# Substitutions in a nanobody modelled against a Micromonospora phage tail protein

Target, a Micromonospora phage tail protein (possibly a single domain of it): MATLTLTKLWINHAGTGAAIAAQSAPGRTRTITTPGQVQTYAAGTRRPIAAGTRDDTYTFTLRLITTAQLDTLTSWIGQPVQIRNDRGLLLHATYFAIDTADIRGEHRYDATITAHTIGPPDEPALVL

Starting nanobody (VHH): QVQLVESGGGLVQTGDSLRLSCAASGRTSSINTMGWFRQAPGKERELVAAILVFNDKAYYADFAKGRFTISRDNAKNMLYLRMSSLKPEDTAVYYCAAAKKIRLYFPPEYFDYWGQGTQVTVSS

This is the structural model for those sequences.
């Protein structure tokens, strides 16, 4: 049995509404982290120390996208986008890099993006 | 692993042109961005130009616009920098660099592979 899950992602530029729709690989991952450590004080008291701001990311791989779609995604680097999936997820996000491979030299690309959420109203946006 | 080897540096006079070459070998299919950086004595390494592999779109530092041209030959795994109207300020070690990811901001820390550099010296 093939392990490929046919799933779909929509990404649109927040300012213009221009959109890309593509199939995604399995293993789309939402990760929320706050950097920190636990410090032990002289009397044995242990306290958390947070080191930095919360990071809320969504990592996905678009399968077999065209050169034109990759051009469009490249032009959107560092800009606000909206990401929707087939399970009702909506994220407002930005991304700073695309990890891509040309599949068999046929001008079809798998593109992996880690998008950082922006603009819950009470969180600062990432600055480029 | 990717190996990058620069060539074409040397001593030239103000106003001259020079072409640098960079041969890439190894797992070059993983490279999506290539670039040239330079470093003068006592200064930080700075971008000269970058190029995206999938569409050959080029990006230039302000000092390079109009004088330098980045290009590549995919079949030969070669990256080039044609420098014209050279000035003494262009004296530096020039480095070829490559990265796995596509980005539109090119600090040195985003590049995964580096050559050893080739010296360019422009006399007044």
């Amino acid at each position: 049995m093939a392990t490929l899950t046919l799933t779909k992602l929509w990404i649109n530029h927040a300012g213009t509404g221009a959109a890309i729709a593509a199939q995604s690989a399995p293993g789309r991952t939402r990760t929320i982290t706050t950097p920190g450590q636990v410090q032990t004080y002289a009397a044995g008291t242990r306290r958390p120390i947070a080191a930095g701001t919360r990071d809320d990311t969504y990592t996905f791989t678009l399968r077999l996208i065209t050169t034109a779609q990759l051009d469009t995604l490249t032009s959107w680097i560092g800009q606000p986008v909206q990401i929707r999936n087939d399970r009702g997820l909506l994220l407002h996000a930005t991304y700073f890099a695309i990890d891509t491979a040309d599949i068999r030299g046929e001008h079809r690309y798998d593109a992996t993006i880690t998008a950082h959420t922006i603009g819950p109203p009470d969180e600062p946006a990432l600055v480029l | 692993q990717v190996q990058l080897v620069e060539s074409g540096g040397g001593l030239v006079q103000t106003g001259d042109s020079l072409r640098l070459s960079c041969a890439a070998s190894g797992r070059t299919s993983s490279i999506n961005t290539m670039g040239w950086f330079r470093q003068a004595p006592g200064k930080e390494r700075e971008l000269v130009a970058a190029i995206l592999v999938f569409n050959d779109k080029a990006y230039y530092a302000d000092f390079a616009k109009g004088r330098f041209t980045i290009s590549r030959d995919n079949a030969k795994n070669m990256l080039y920098l044609r420098m014209s109207s050279l000035k003494p300020e262009d004296t530096a070690v020039y480095y070829c660099a490559a990265a796995k990811k596509i980005r539109l901001y090119f600090p040195p820390e985003y590049f995964d592979y580096w050559g050893q550099g080739t010296q360019v010296t422009v006399s007044s």

The site on the target comprised helical residues T67, L70, D71 and T74, strand residues D99, T100, A101 and Y109, and loop residues I77, G78, F96, A97 and I98. The nanobody, numbered sequentially along its chain, reached it through N32 in CDR1, F54 and N55 in CDR2, and K101 through L104 in CDR3.

All structures and binding outcomes described here were computed, not measured. Each mutant was built from and compared with the template, the best design up to that point.

## L52V+K101N

This mutant was predicted to bind far worse than the starting design. In CDR2, L52 had grazed target T74, whereas valine made no lasting contact. In CDR3, N101 lay against target A97 and D99 as lysine had, but lacked a positive charge to complement the aspartate. Either substitution could have been responsible.

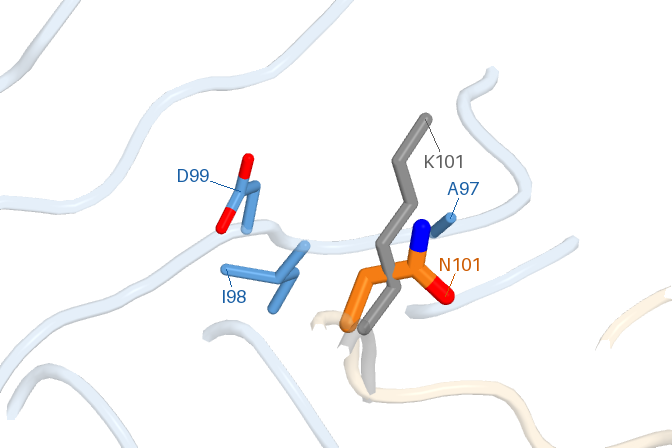
K101N beside target A97, I98 and D99, with the old side chain in gray, the new one in orange and target residues in blue. Here and below, any dashes link polar atoms that lie close in one sampled model; a bond that most other predictions lack is treated as absent in the text.

## I102Y

The calculation strongly disfavored I102Y. The nanobody's I102 had nestled against target L70, T74 and T100, while its backbone hydrogen-bonded to that of target I98. With tyrosine, no reliable bound arrangement emerged, suggesting that the ring was too bulky for this space.

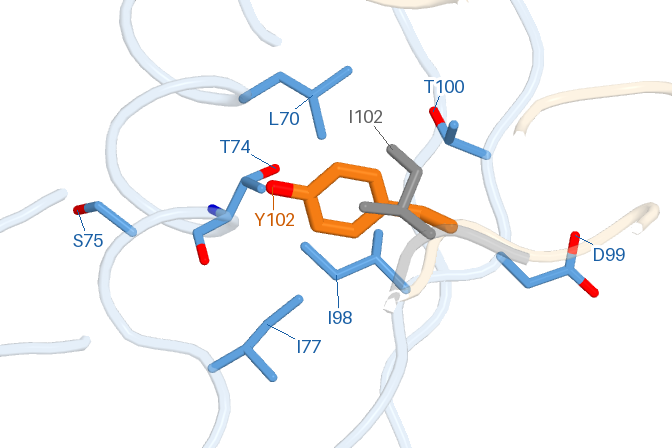
I102Y laid onto the template's pose, among target L70, T74, I98 and T100.

## L52H

L52H performed about as well as the template in silico. Histidine, like leucine, only brushed target T74, so this peripheral position apparently had room for a polar ring but gained nothing from it. The template kept leucine.

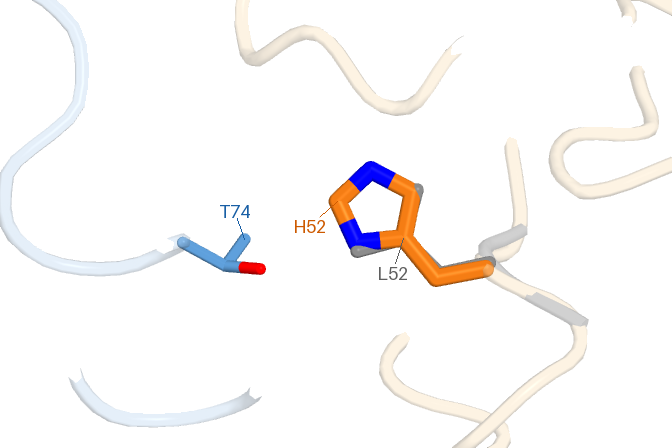
L52H next to target T74.

## L104I+Y105H

This mutant was expected to be a stronger binder, and it became the template. In CDR3, isoleucine preserved leucine's hydrophobic contact with target I77, and neither tyrosine nor histidine at 105 touched the target consistently. The nearby I102 gained packing against target I98. The loop may have settled more snugly, although the benefit could not be assigned to either substitution alone.

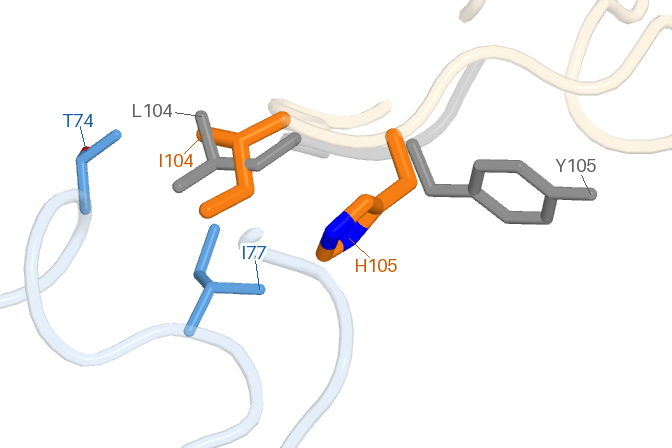
L104I+Y105H with target T74 and I77.

## F54S+N55R

The calculation heavily disfavored F54S+N55R. In the template's CDR2, F54 had rested on target T67, L70, D71 and Y109, and N55 had hydrogen-bonded to D71. The mutant could not be placed on the target with confidence. Arginine can in principle pair with aspartate, but serine offered little to replace the broad face of a phenyl ring.

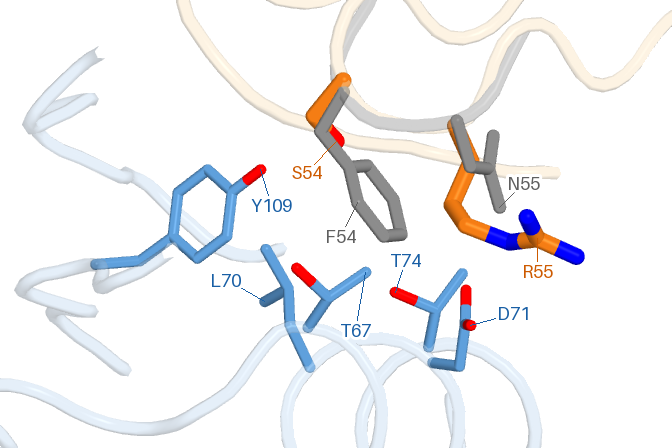
F54S+N55R laid onto the template's pose, near target T67, L70, D71 and Y109.

## F54M+K100G

A much weaker binder was expected from F54M+K100G, and no dependable model of the complex was obtained. Methionine is hydrophobic but lacks the flat, rigid shape that F54 had presented to the target helix. The nanobody's K100 had only skimmed target D99, yet glycine removed a charge and may have loosened CDR3. The effects were not separable.

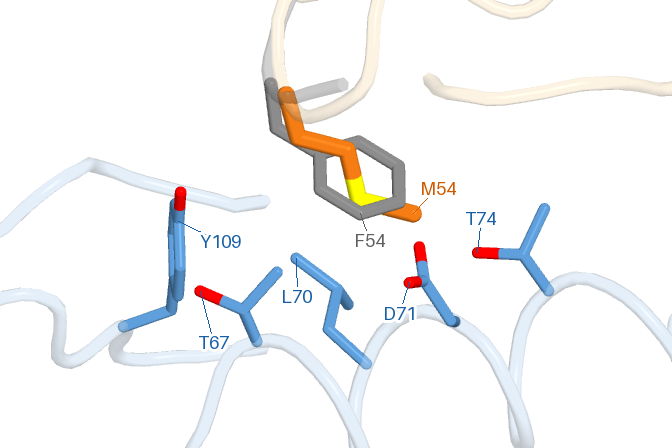
F54M with target T67, L70, D71, T74 and Y109.

## F54L+K101R

Predicted binding was far worse for F54L+K101R. Both substitutions were conservative, with leucine keeping hydrophobicity beside the target helix and arginine keeping the charge that lysine had held near target A97 and D99. Even so, the mutant's placement was uncertain, hinting that shape mattered at one or both positions.

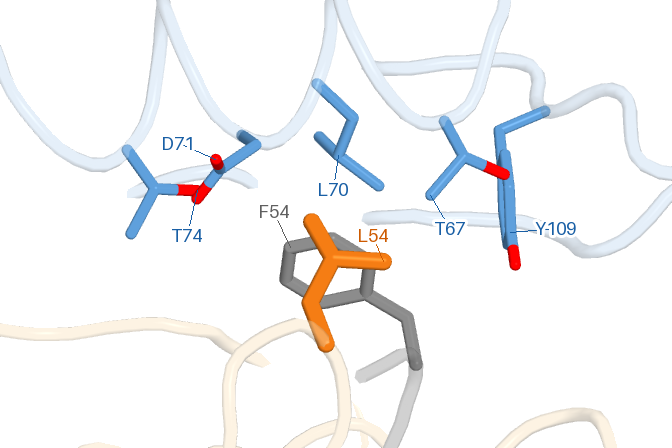
F54L with target T67, L70, D71, T74 and Y109.

## I102V

The calculation was essentially indifferent to I102V. Valine, shorter by a carbon, lost contact with target L70 and T100 but retained packing on T74 and I98 and the backbone hydrogen bond to I98. A compact, β-branched side chain therefore seemed sufficient. Isoleucine stayed in the template.

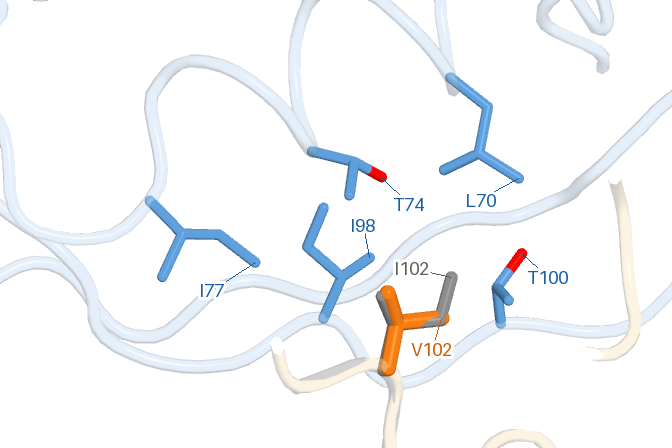
I102V among target L70, T74, I77, I98 and T100.

## N32R

N32R outperformed the template in silico and replaced it. In CDR1, asparagine had hydrogen-bonded to the backbone of target T100. Arginine kept that interaction and added a hydrogen bond to the threonine side chain, plausibly because of its longer reach and multiple donor groups. Elsewhere, the nanobody's H105 came to rest on target I77.

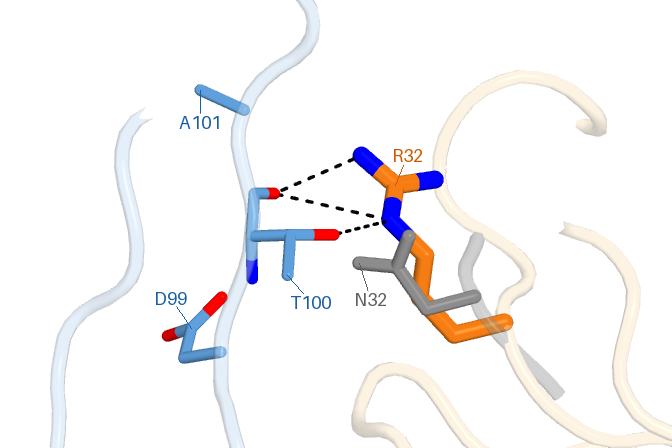
N32R beside target D99, T100 and A101.

## F54L

On its own, F54L was predicted to bind much worse. Phenylalanine had packed against target T67, L70 and D71, whereas leucine made only glancing contact with L70 and Y109. The disturbance spread through the nanobody: N55 lost its hydrogen bond to target D71, K101 left target A97, and R32 lost its bond to the target T100 backbone while forming a salt bridge with target D102.

The ring thus appeared to hold the wider interface in register. Its loss might have sufficed to explain the earlier double mutants at position 54.

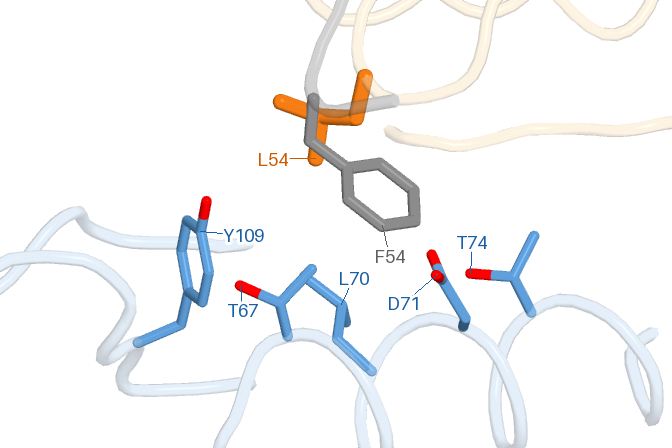
F54L near target T67, L70, D71, T74 and Y109.

## H105I

H105I was expected to bind about as well as the template, which was retained. Histidine had leaned on target I77, and isoleucine made no persistent contact despite being more hydrophobic. That contact apparently contributed little.

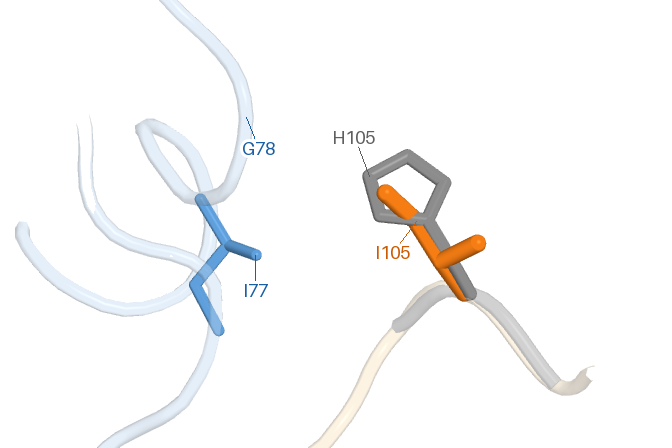
H105I beside target I77 and G78.

## R32S

The calculation disfavored R32S. Serine still hydrogen-bonded to the side chain of target T100 but lost the bond to its backbone. The nanobody's H105 also left target I77, although H105I had suggested that this mattered little. The likelier explanation was that serine was too short to engage both parts of the threonine as arginine had.

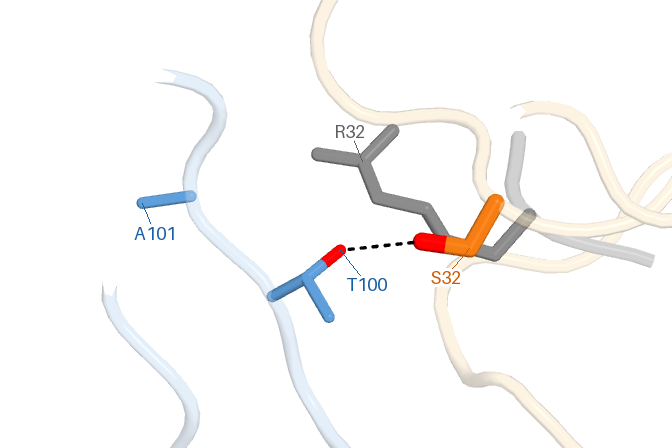
R32S with target T100 and A101.

## L52E

L52E underperformed severely in silico and gave no credible bound structure. The slight contact between L52 and target T74 did not account for so large an effect. Since histidine had been tolerated, the negative charge may have been the problem, perhaps because it was poorly solvated or lay near an acidic part of the target.

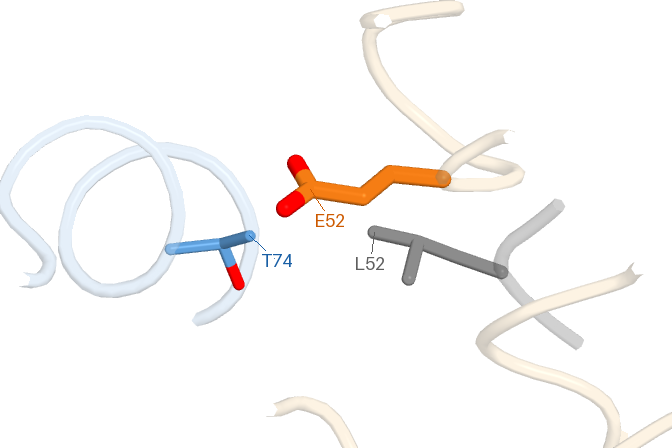
L52E next to target T74.

## F54S+R103W

This mutant was expected to be a far weaker binder, and its position on the target remained unresolved. Serine removed the ring that had covered target T67, L70 and D71, while tryptophan replaced a flexible, charged CDR3 residue that had lain against target A97. Because losing F54 could have been enough, little was learned about position 103.

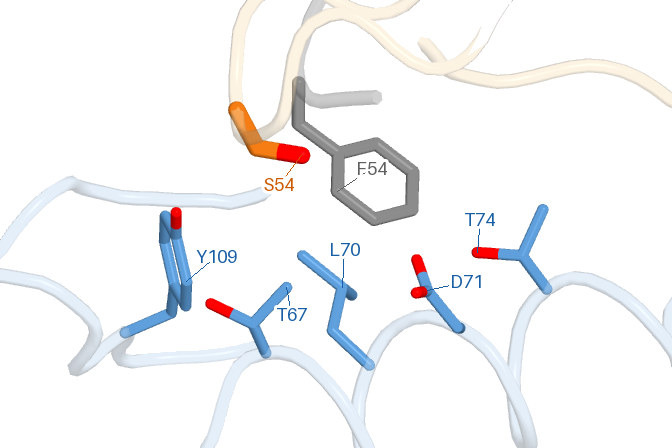
F54S with target T67, L70, D71, T74 and Y109.

## I102F

With I102F, the nanobody was predicted to bind far worse. Isoleucine had fitted among target L70, T74 and I98, but phenylalanine, like tyrosine, yielded no trustworthy complex. This pointed to aromatic bulk, more than the tyrosine hydroxyl, as the obstacle, possibly because a ring held the loop too far out for its backbone hydrogen bond.

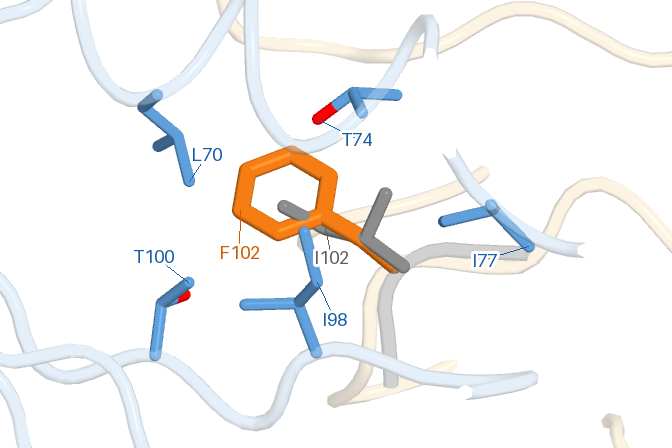
I102F among target L70, T74, I77, I98 and T100.

## I102L+I104R

The calculation strongly disfavored I102L+I104R. L102 kept the backbone bond to target I98 and the packing on L70 and I98, but exchanged T74 for T100. R104 retained target I77, reached T74 and hydrogen-bonded to the S75 backbone, while H105 lost I77.

These contacts did not explain the decline. Loss of β-branching at 102 or a charge beside hydrophobic I77 might have contributed, but neither was tested alone.

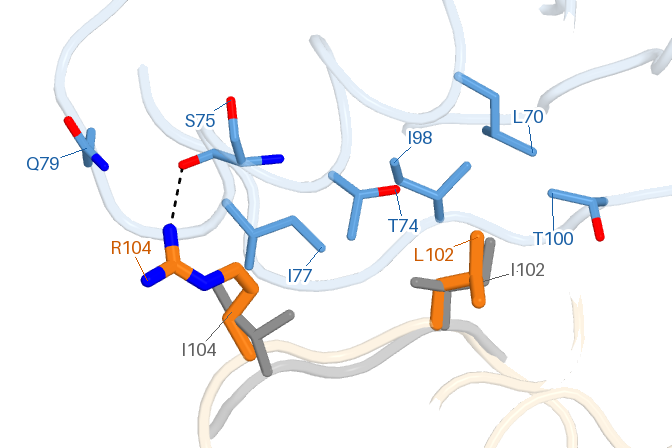
I102L+I104R with target L70, T74, S75, I77, I98 and T100.

## F54L+N55V

F54L+N55V fell far short of the template in silico, with no convincing placement on the target. Leucine removed the ring from the target helix, and valine's side chain could not supply asparagine's hydrogen bond to target D71. F54L had been very costly by itself, so the separate importance of N55 remained unknown.

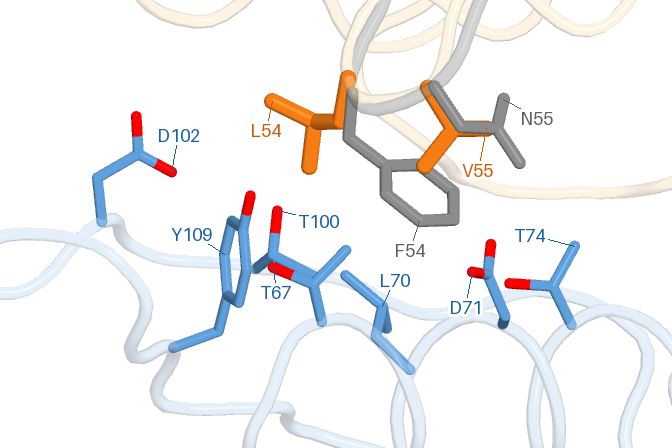
F54L+N55V laid onto the template's pose, near target T67, L70, D71, T74 and Y109.

## K101Y+I104L

Much worse binding was predicted for K101Y+I104L. Tyrosine kept contact with target D99 but lost A97 and carried no positive charge. L104 touched target T74 as well as I77, R32 gained packing on target T100, and H105 lost I77. Leucine had occupied 104 in the starting design, making K101Y the more likely cause, though this mutant did not isolate it.

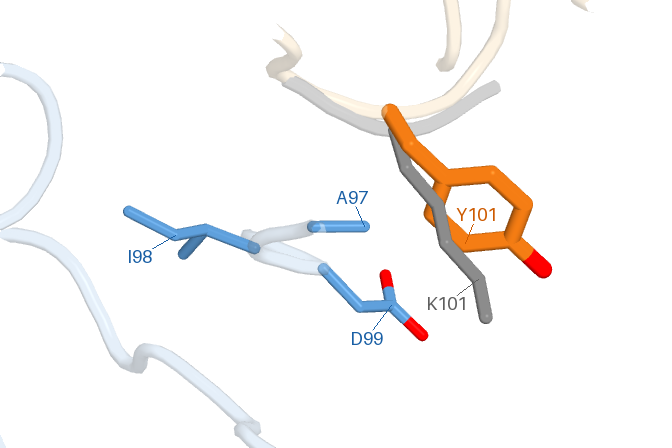
K101Y beside target A97, I98 and D99.

## The design with N32R+L104I+Y105H

The best design carried N32R+L104I+Y105H. It was predicted to bind better than the starting nanobody, and its interface was modelled with moderate confidence.

Final nanobody: QVQLVESGGGLVQTGDSLRLSCAASGRTSSIRTMGWFRQAPGKERELVAAILVFNDKAYYADFAKGRFTISRDNAKNMLYLRMSSLKPEDTAVYYCAAAKKIRIHFPPEYFDYWGQGTQVTVSS

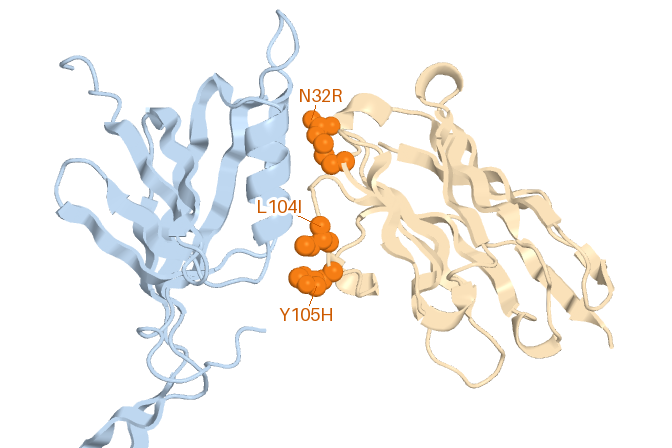
The final complex, with the target in pale blue, the nanobody in pale orange and the side chains that differ from the start as orange spheres.

## What the predictions favored against this target

The predictions favored an interface anchored by nanobody positions 54 and 102. Position 54 called for phenylalanine against target T67, L70 and D71, and every mutant that removed it fared much worse. Position 102 suited isoleucine or valine, packed against target T74 and I98 with a backbone hydrogen bond to I98. At position 32, arginine was preferred to asparagine or serine, probably because it bonded to both the backbone and side chain of target T100.

The evidence was less direct for keeping N55 beside target D71, K101 beside target A97 and D99, R103 on target A97, and an aliphatic residue at 104 against target I77, since these positions were changed only in pairs. Position 105 accepted histidine or isoleucine, and position 52 leucine or histidine.

The clearest changes to avoid, by these calculations, were loss of the ring at 54, an aromatic residue at 102 and glutamate at 52.